Student: Which surface does this nanobody cover on stringent starvation protein B from Nautiliaceae? Here are the sequences, each numbered sequentially.

Target: MIFEDLEFRNLKEKHAKEILSFLLQKQEEFDILCAYRDIDFNPSLPKHISSQFKDVIIFSLANYTLSTAHFEGEKLVFEAGFGEENFGSVVSVPIETILQISQNDTPLFINVSASIPKPKEEKPKNPFALNPRNKKLLD

Starting binder: DVQLQESGGGLVQAGGSLRLSCAASGSIDSLGVLGWWRQAPGKEREFVARIDSERNTSLADSVKGRFTISIDSAENTLALQMNRLKPEDTAVYYCFAVRVRLYWGQGTQVTVSS

Modelled complex:
Amino acid sequence: MIFEDLEFRNLKEKHAKEILSFLLQKQEEFDILCAYRDIDFNPSLPKHISSQFKDVIIFSLANYTLSTAHFEGEKLVFEAGFGEENFGSVVSVPIETILQISQNDTPLFINVSASIPKPKEEKPKNPFALNPRNKKLLD
Amino acid sequence: DVQLQESGGGLVQAGGSLRLSCAASGSIDSLGVLGWWRQAPGKEREFVARIDSERNTSLADSVKGRFTISIDSAENTLALQMNRLKPEDTAVYYCFAVRVRLYWGQGTQVTVSS
Repeated sequence: MIFEDLEFRNLKEKHAKEILSFLLQKQEEFDILCAYRDIDFNPSLPKHISSQFKDVIIFSLANYTLSTAHFEGEKLVFEAGFGEENFGSVVSVPIETILQISQNDTPLFINVSASIPKPKEEKPKNPFALNPRNKKLLD
Repeated sequence: DVQLQESGGGLVQAGGSLRLSCAASGSIDSLGVLGWWRQAPGKEREFVARIDSERNTSLADSVKGRFTISIDSAENTLALQMNRLKPEDTAVYYCFAVRVRLYWGQGTQVTVSS
């Protein structure tokens, strides 16, 4: 399947970053639908908020949040508010987890490969750490 | 934590220029994005300009062609050059920065008289 091929996945990730760069340069509002994996929150979200997320999460980048959005490596980083209390957190989203970029419910970009975790290099990292044969793989 | 302090505000006549500066307590080059928001009395905060770590800049339509945002790594400051000022630019101007946390300055008043 072509969307499992690593070169194709890297191509889609590159295109996603280019579209995001365009939107950020123009400060155009957009939404992203992300597979809920490897997304970091700082500070961490309270459990009553984080327990609501399962397979996917939607982030809306508008106004203030949009102005904070930028890239750090292959991650999109921005500050957003969550829950009724508007709990503020800086969010770090791996671009490869972005399933869809949309504006006003109009899809601008779709990457179905994002629903499948990327293959990782399989090599021993540190023999003193947890044994890799105990199925502790890099994400 | 990074502390931010704005300076350079003041009173200026319409058509005039001001240069705002934002000093950072830590290395400004380590921040992912920096920028300016402003708030006029009785209005919501309004985006003005931003600059990222690769020096790509974005400005609000209302200030394009009049304002320029820049980073001075040697002085460790963020700057906003404001030219052809209008009374509508009257506001408190806040600098901000984002990397691990969002940081705000205290604000600097800009008043543009007609």

Tutor: It covers two helical patches, target L24 to Q27 and N63 to A69, plus the strand residues H70 and E79. Binder W37, F47 and R50 gather around S67, CDR2 runs alongside Q25, and CDR3 reaches T68, H70 and E79. All the structures and outcomes here come from modelling, with no experimental test.

Student: Each step builds on the best design so far. What does L102→F in CDR3 do?

Tutor: Predicted binding is weaker. Binder L102 rests against target E79, and with phenylalanine the model cannot place the binder reliably. A rigid ring may be too bulky here, so leucine stays.

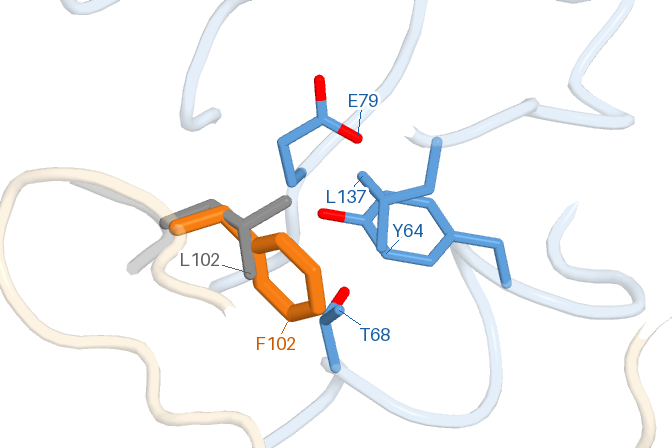
L102→F beside target Y64, T68 and E79, with the old side chain gray, the new one orange and target residues blue. Only one of the repeated predictions is pictured each time, with dashes for its possible hydrogen bonds; a bond that most other predictions lack is treated as absent in the text.

Student: And G32→K in CDR1?

Tutor: This is a much better predicted binder, and it becomes the best design so far. Glycine only grazes target H70, whereas lysine lies against it, probably supplying surface that glycine lacks. Binder L102 also gains a backbone hydrogen bond to target E79. The gain comes despite lost contacts from binder V33, S58 and V98 to target T68, L24 and H70, respectively.

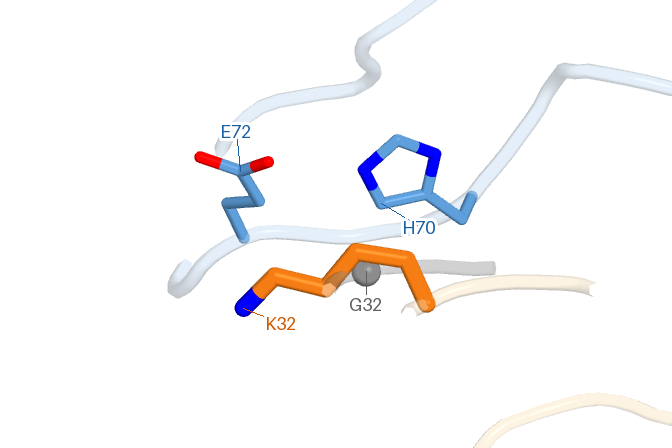
G32→K with target H70 and E72.

Student: What about S58→F in CDR2?

Tutor: It comes out far behind in the prediction. Serine hydrogen-bonds to the backbone of target Q25, which a phenylalanine side chain cannot do. No dependable pose emerges, perhaps because the ring does not make up for that bond in this setting. We keep serine.

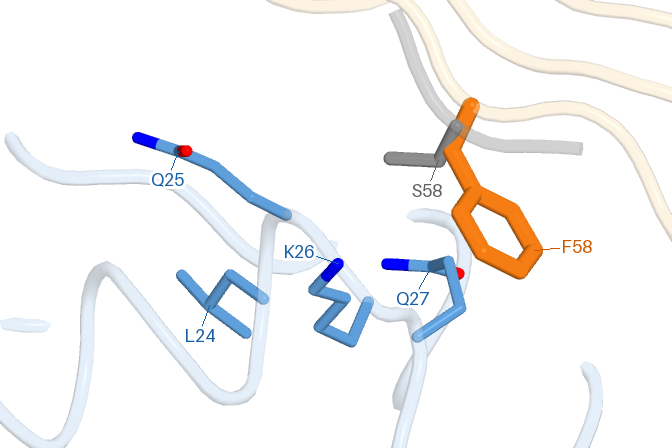
S58→F alongside target L24 to Q27.

Student: How does F96→L in CDR3 fare?

Tutor: The swap is computed to be strongly unfavorable, so it is dropped. Binder F96 sits against target S67, and with leucine the binding arrangement becomes uncertain. Both are hydrophobic, which suggests that the ring's size or flatness matters.

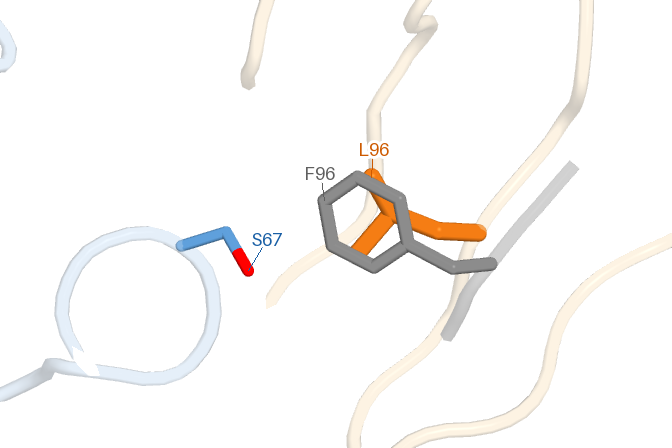
F96→L next to target S67.

Student: Suppose we combine N56→Q, T57→N and S58→Y in CDR2 with V100→W in CDR3?

Tutor: Predicted binding is far weaker, and none is kept. Beforehand, binder T57 and S58 hydrogen-bond to target Q25, N56 brushes it, and V100 skims target V90. The variant has no trustworthy pose. Added bulk could disturb CDR2's fit, but no single swap can be blamed.

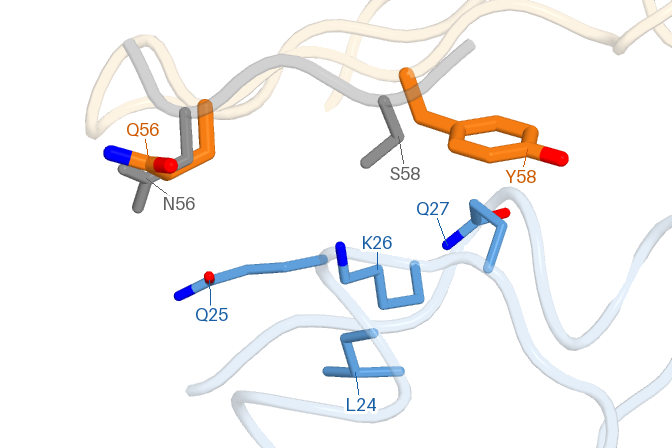
S58→Y and N56→Q near target L24 to Q27.

Student: What happens with S58→T alone?

Tutor: It makes a much poorer predicted binder, so serine remains. Threonine preserves the hydrogen bond to the target's Q25 backbone and adds packing against Q25, K26 and Q27. Those contacts do not explain the loss: touching more of the target need not mean a better fit.

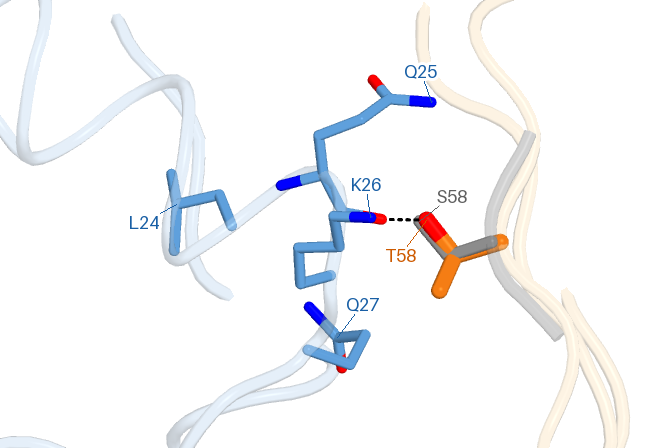
S58→T with target L24 to Q27.

Student: And L102→G?

Tutor: That comes out ahead in the prediction and is now the best design so far. Leucine at this stage leans on target T68, with a backbone hydrogen bond to E79. With glycine, the pose shifts and the backbone bonds to target Y64 instead. Binder S53 gains a bond to target F71's backbone, and S58 settles against Q25. Binder W37 trades its packing on target N63 and Y64, and its bond to S67, for contact with Q27. Since phenylalanine does worse here and glycine better, room or flexibility seems to help.

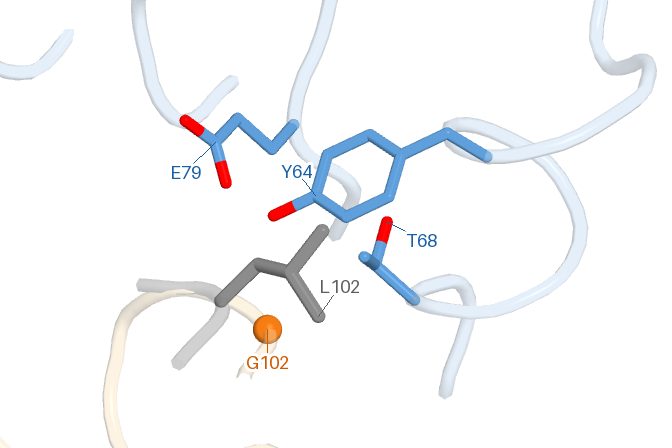
L102→G among target Y64, T68 and E79.

Student: What about N56→H and S58→F in CDR2, together with R99→G and V100→D in CDR3?

Tutor: This version is expected to be a stronger binder, and all four swaps carry forward. Binder H56 lies against target Q25, where asparagine had no lasting contact, and F58 covers K26 and Q27, where serine met Q25. Rings can pack well against the carbon stretches of these long polar side chains. Position 99 makes no stable contact either way, and 100 still only skims target V90.

The pose moves again. Binder W37 returns to target N63 and Y64, F47 meets S67, both leave Q27, and S53 loses its bond to F71. S58→F was unfavorable alone in an earlier design, so its effect apparently depends on its surroundings, and no one swap gets the credit.

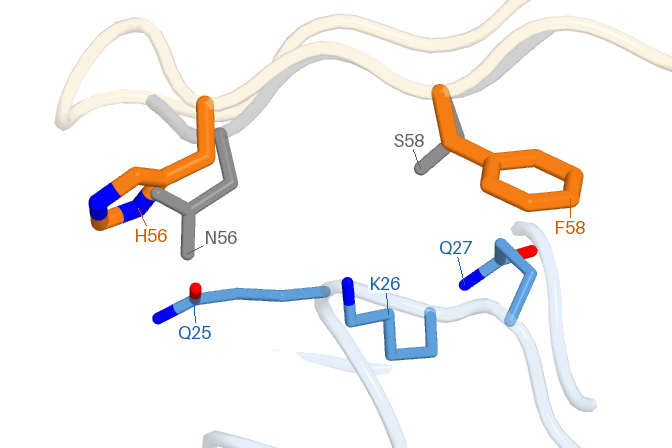
S58→F and N56→H with target Q25, K26 and Q27, the old binder laid onto the new pose.

Student: How do V33→R, R50→N, F58→H and F96→G do together, across the three CDRs?

Tutor: The set is computed to be highly unfavorable and is discarded. It alters four contact points: binder V33 on target H70, F58 on K26 and Q27, F96 now on Y64 and T68, and R50, which lies against Q27 and hydrogen-bonds to the backbone of L66, S67 and A69. No credible pose results, plausibly because so much support changes at once.

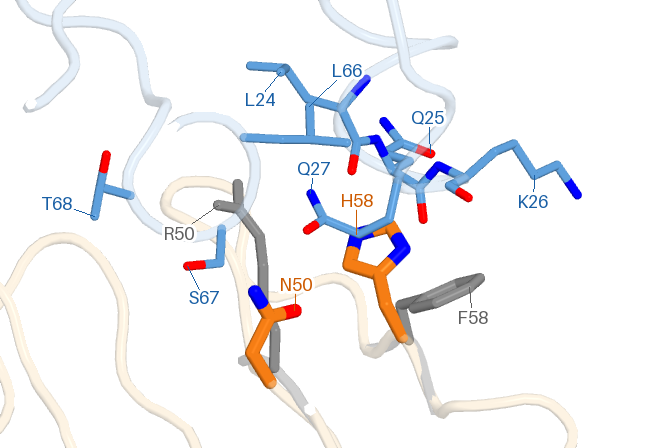
R50→N and F58→H near target L24 to Q27 and L66 to T68, the variant laid onto the earlier design's pose.

Student: And R50→K by itself, in CDR2?

Tutor: Predicted binding is much weaker, with no well-defined pose, so arginine stays. Lysine keeps the positive charge, but arginine's flat, branched tip can donate hydrogen bonds to several backbone carbonyls at once. That geometry is probably what target L66, S67 and A69 call for.

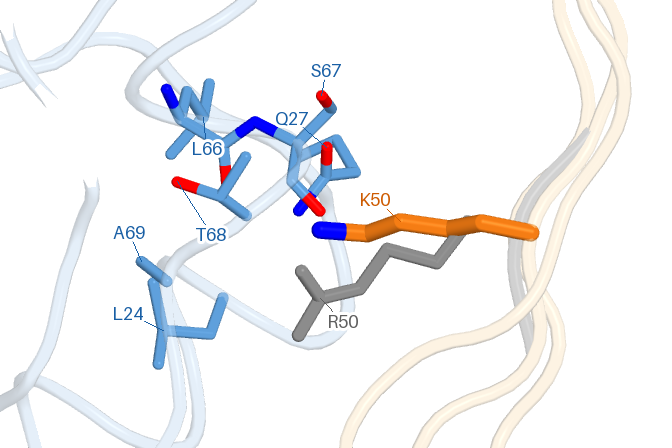
R50→K with target Q27 and L66 to A69, the variant laid onto the earlier design's pose.

Student: What comes of T57→S, F58→L, F96→Y and G102→L?

Tutor: They fall far behind in the prediction and are left out. The binder adopts a different pose. Its residue 58 leaves target K26 and Q27 for P43, E79 and G88, while 102 exchanges a backbone bond to E79 for packing on H70. Binder 96 loses target Y64 and T68, and 57 loses its light touch on Q25. Restoring leucine at 102 may contribute, but the effects cannot be separated.

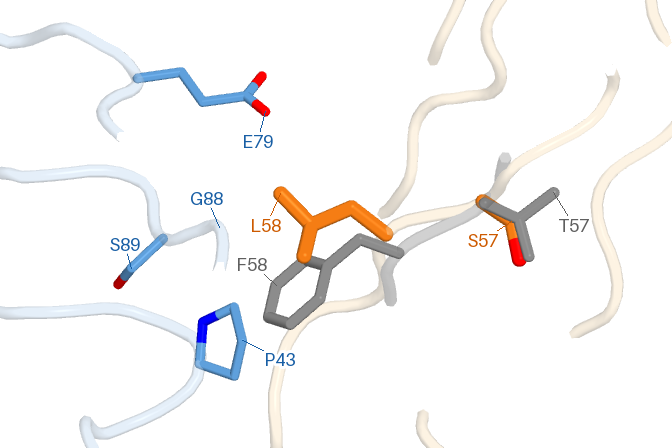
F58→L and T57→S with target P43, E79, G88 and S89, the old binder laid onto the new pose.

Student: What does H56→E do in CDR2?

Tutor: We get a far poorer predicted binder and keep histidine. Its ring rests on target Q25, which glutamate scarcely reaches, and binder F96 also loses contact with target T68. A flexible, charged side chain seems a poor substitute for that flat surface.

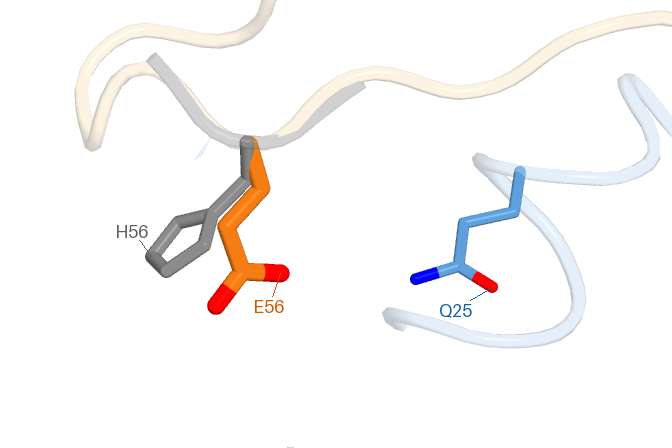
H56→E beside target Q25, the old binder laid onto the new pose.

Student: And F58→M?

Tutor: This is expected to be a much weaker binder, so F58 is retained. Methionine meets the same target residues, K26 and Q27, so the contacts alone give no explanation. Possibly a rigid ring fits them more snugly in this pose.

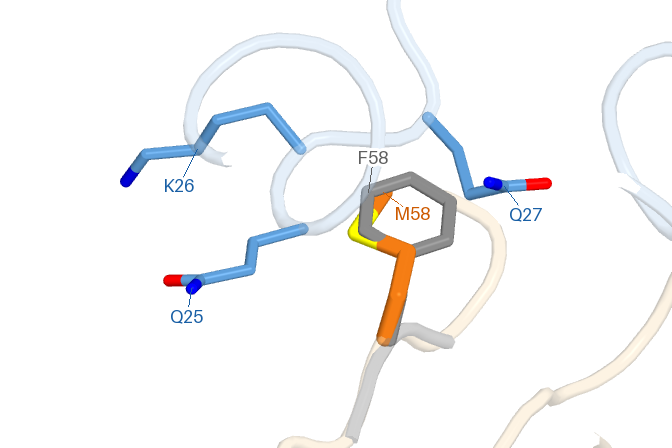
F58→M with target Q25, K26 and Q27.

Student: What about R101→E in CDR3?

Tutor: The prediction puts it far behind, and it is not adopted. Arginine only brushes target E79 and V90, while glutamate holds no consistent contact and the pose shifts. Reversing the charge may turn attraction to acidic E79 into repulsion, so even a peripheral residue can matter.

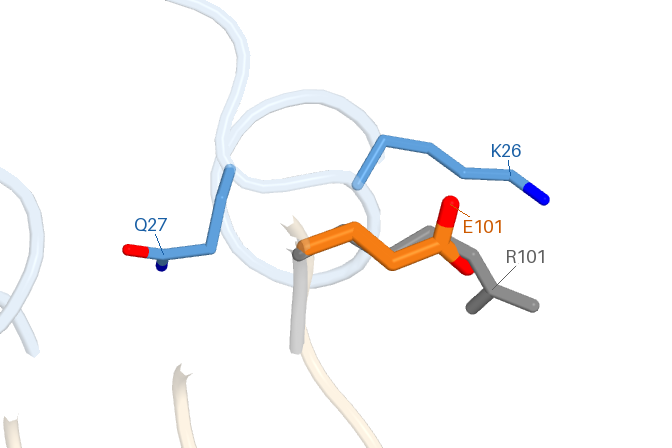
R101→E with target K26 and Q27, the old binder laid onto the new pose.

Student: How does R50→L fare?

Tutor: It is computed to be very unfavorable, and the model finds no convincing pose. Leucine's side chain cannot reproduce arginine's hydrogen bonds to the backbone of target L66, S67 and A69. Together with lysine's result, this suggests that neither charge nor hydrophobic packing alone suffices.

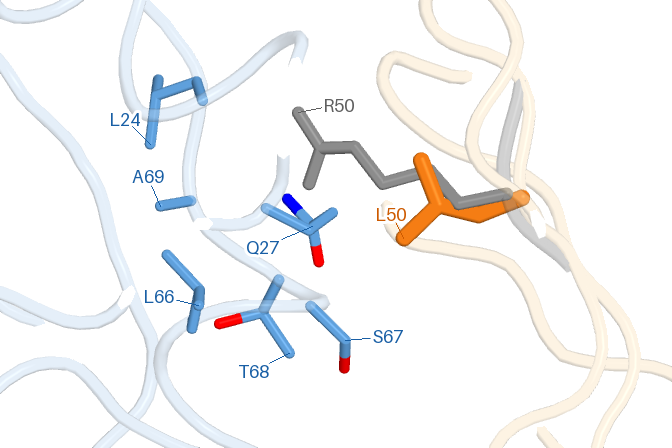
R50→L with target Q27 and L66 to A69, the variant laid onto the earlier design's pose.

Student: Which design is best overall?

Tutor: The one carrying G32→K, N56→H, S58→F, R99→G, V100→D and L102→G. Its predicted binding is far stronger than the starting binder's, and its interface is modelled with confidence.

Final binder: DVQLQESGGGLVQAGGSLRLSCAASGSIDSLKVLGWWRQAPGKEREFVARIDSERHTFLADSVKGRFTISIDSAENTLALQMNRLKPEDTAVYYCFAVGDRGYWGQGTQVTVSS

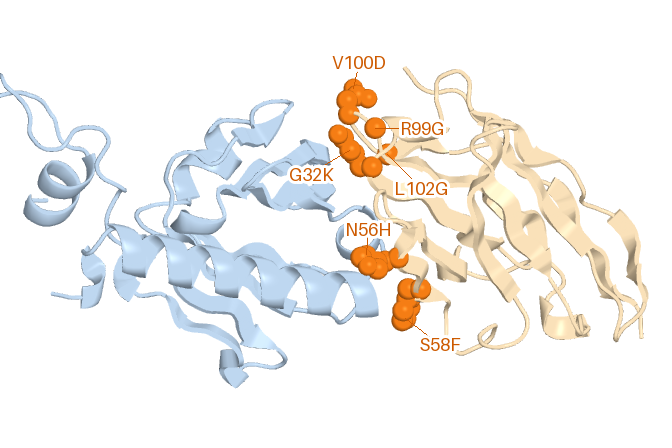
The whole final complex, with the target pale blue, the binder pale orange and side chains that differ from the start as orange spheres.

Student: So what does this target want from a binder?

Tutor: The predictions favor arginine at binder 50, bonding to the backbone of target L66, S67 and A69. Around it, aromatic W37, F47, F96 and W104 cover the target's N63 to T68 patch, helped by V98, though of these only 96 is varied here. Lysine at binder 32 joins V33 against target H70. In the final pose, rings suit binder 56 and 58, facing target Q25 to Q27, and glycine at 102 bonds through its backbone to target E79, with R101 nearby.

The predictions argue against replacing binder R50 or F96, adding bulk at 102, or putting glutamate at 56 or 101. They also discourage threonine or methionine at 58, where even phenylalanine is favored only in company with other swaps.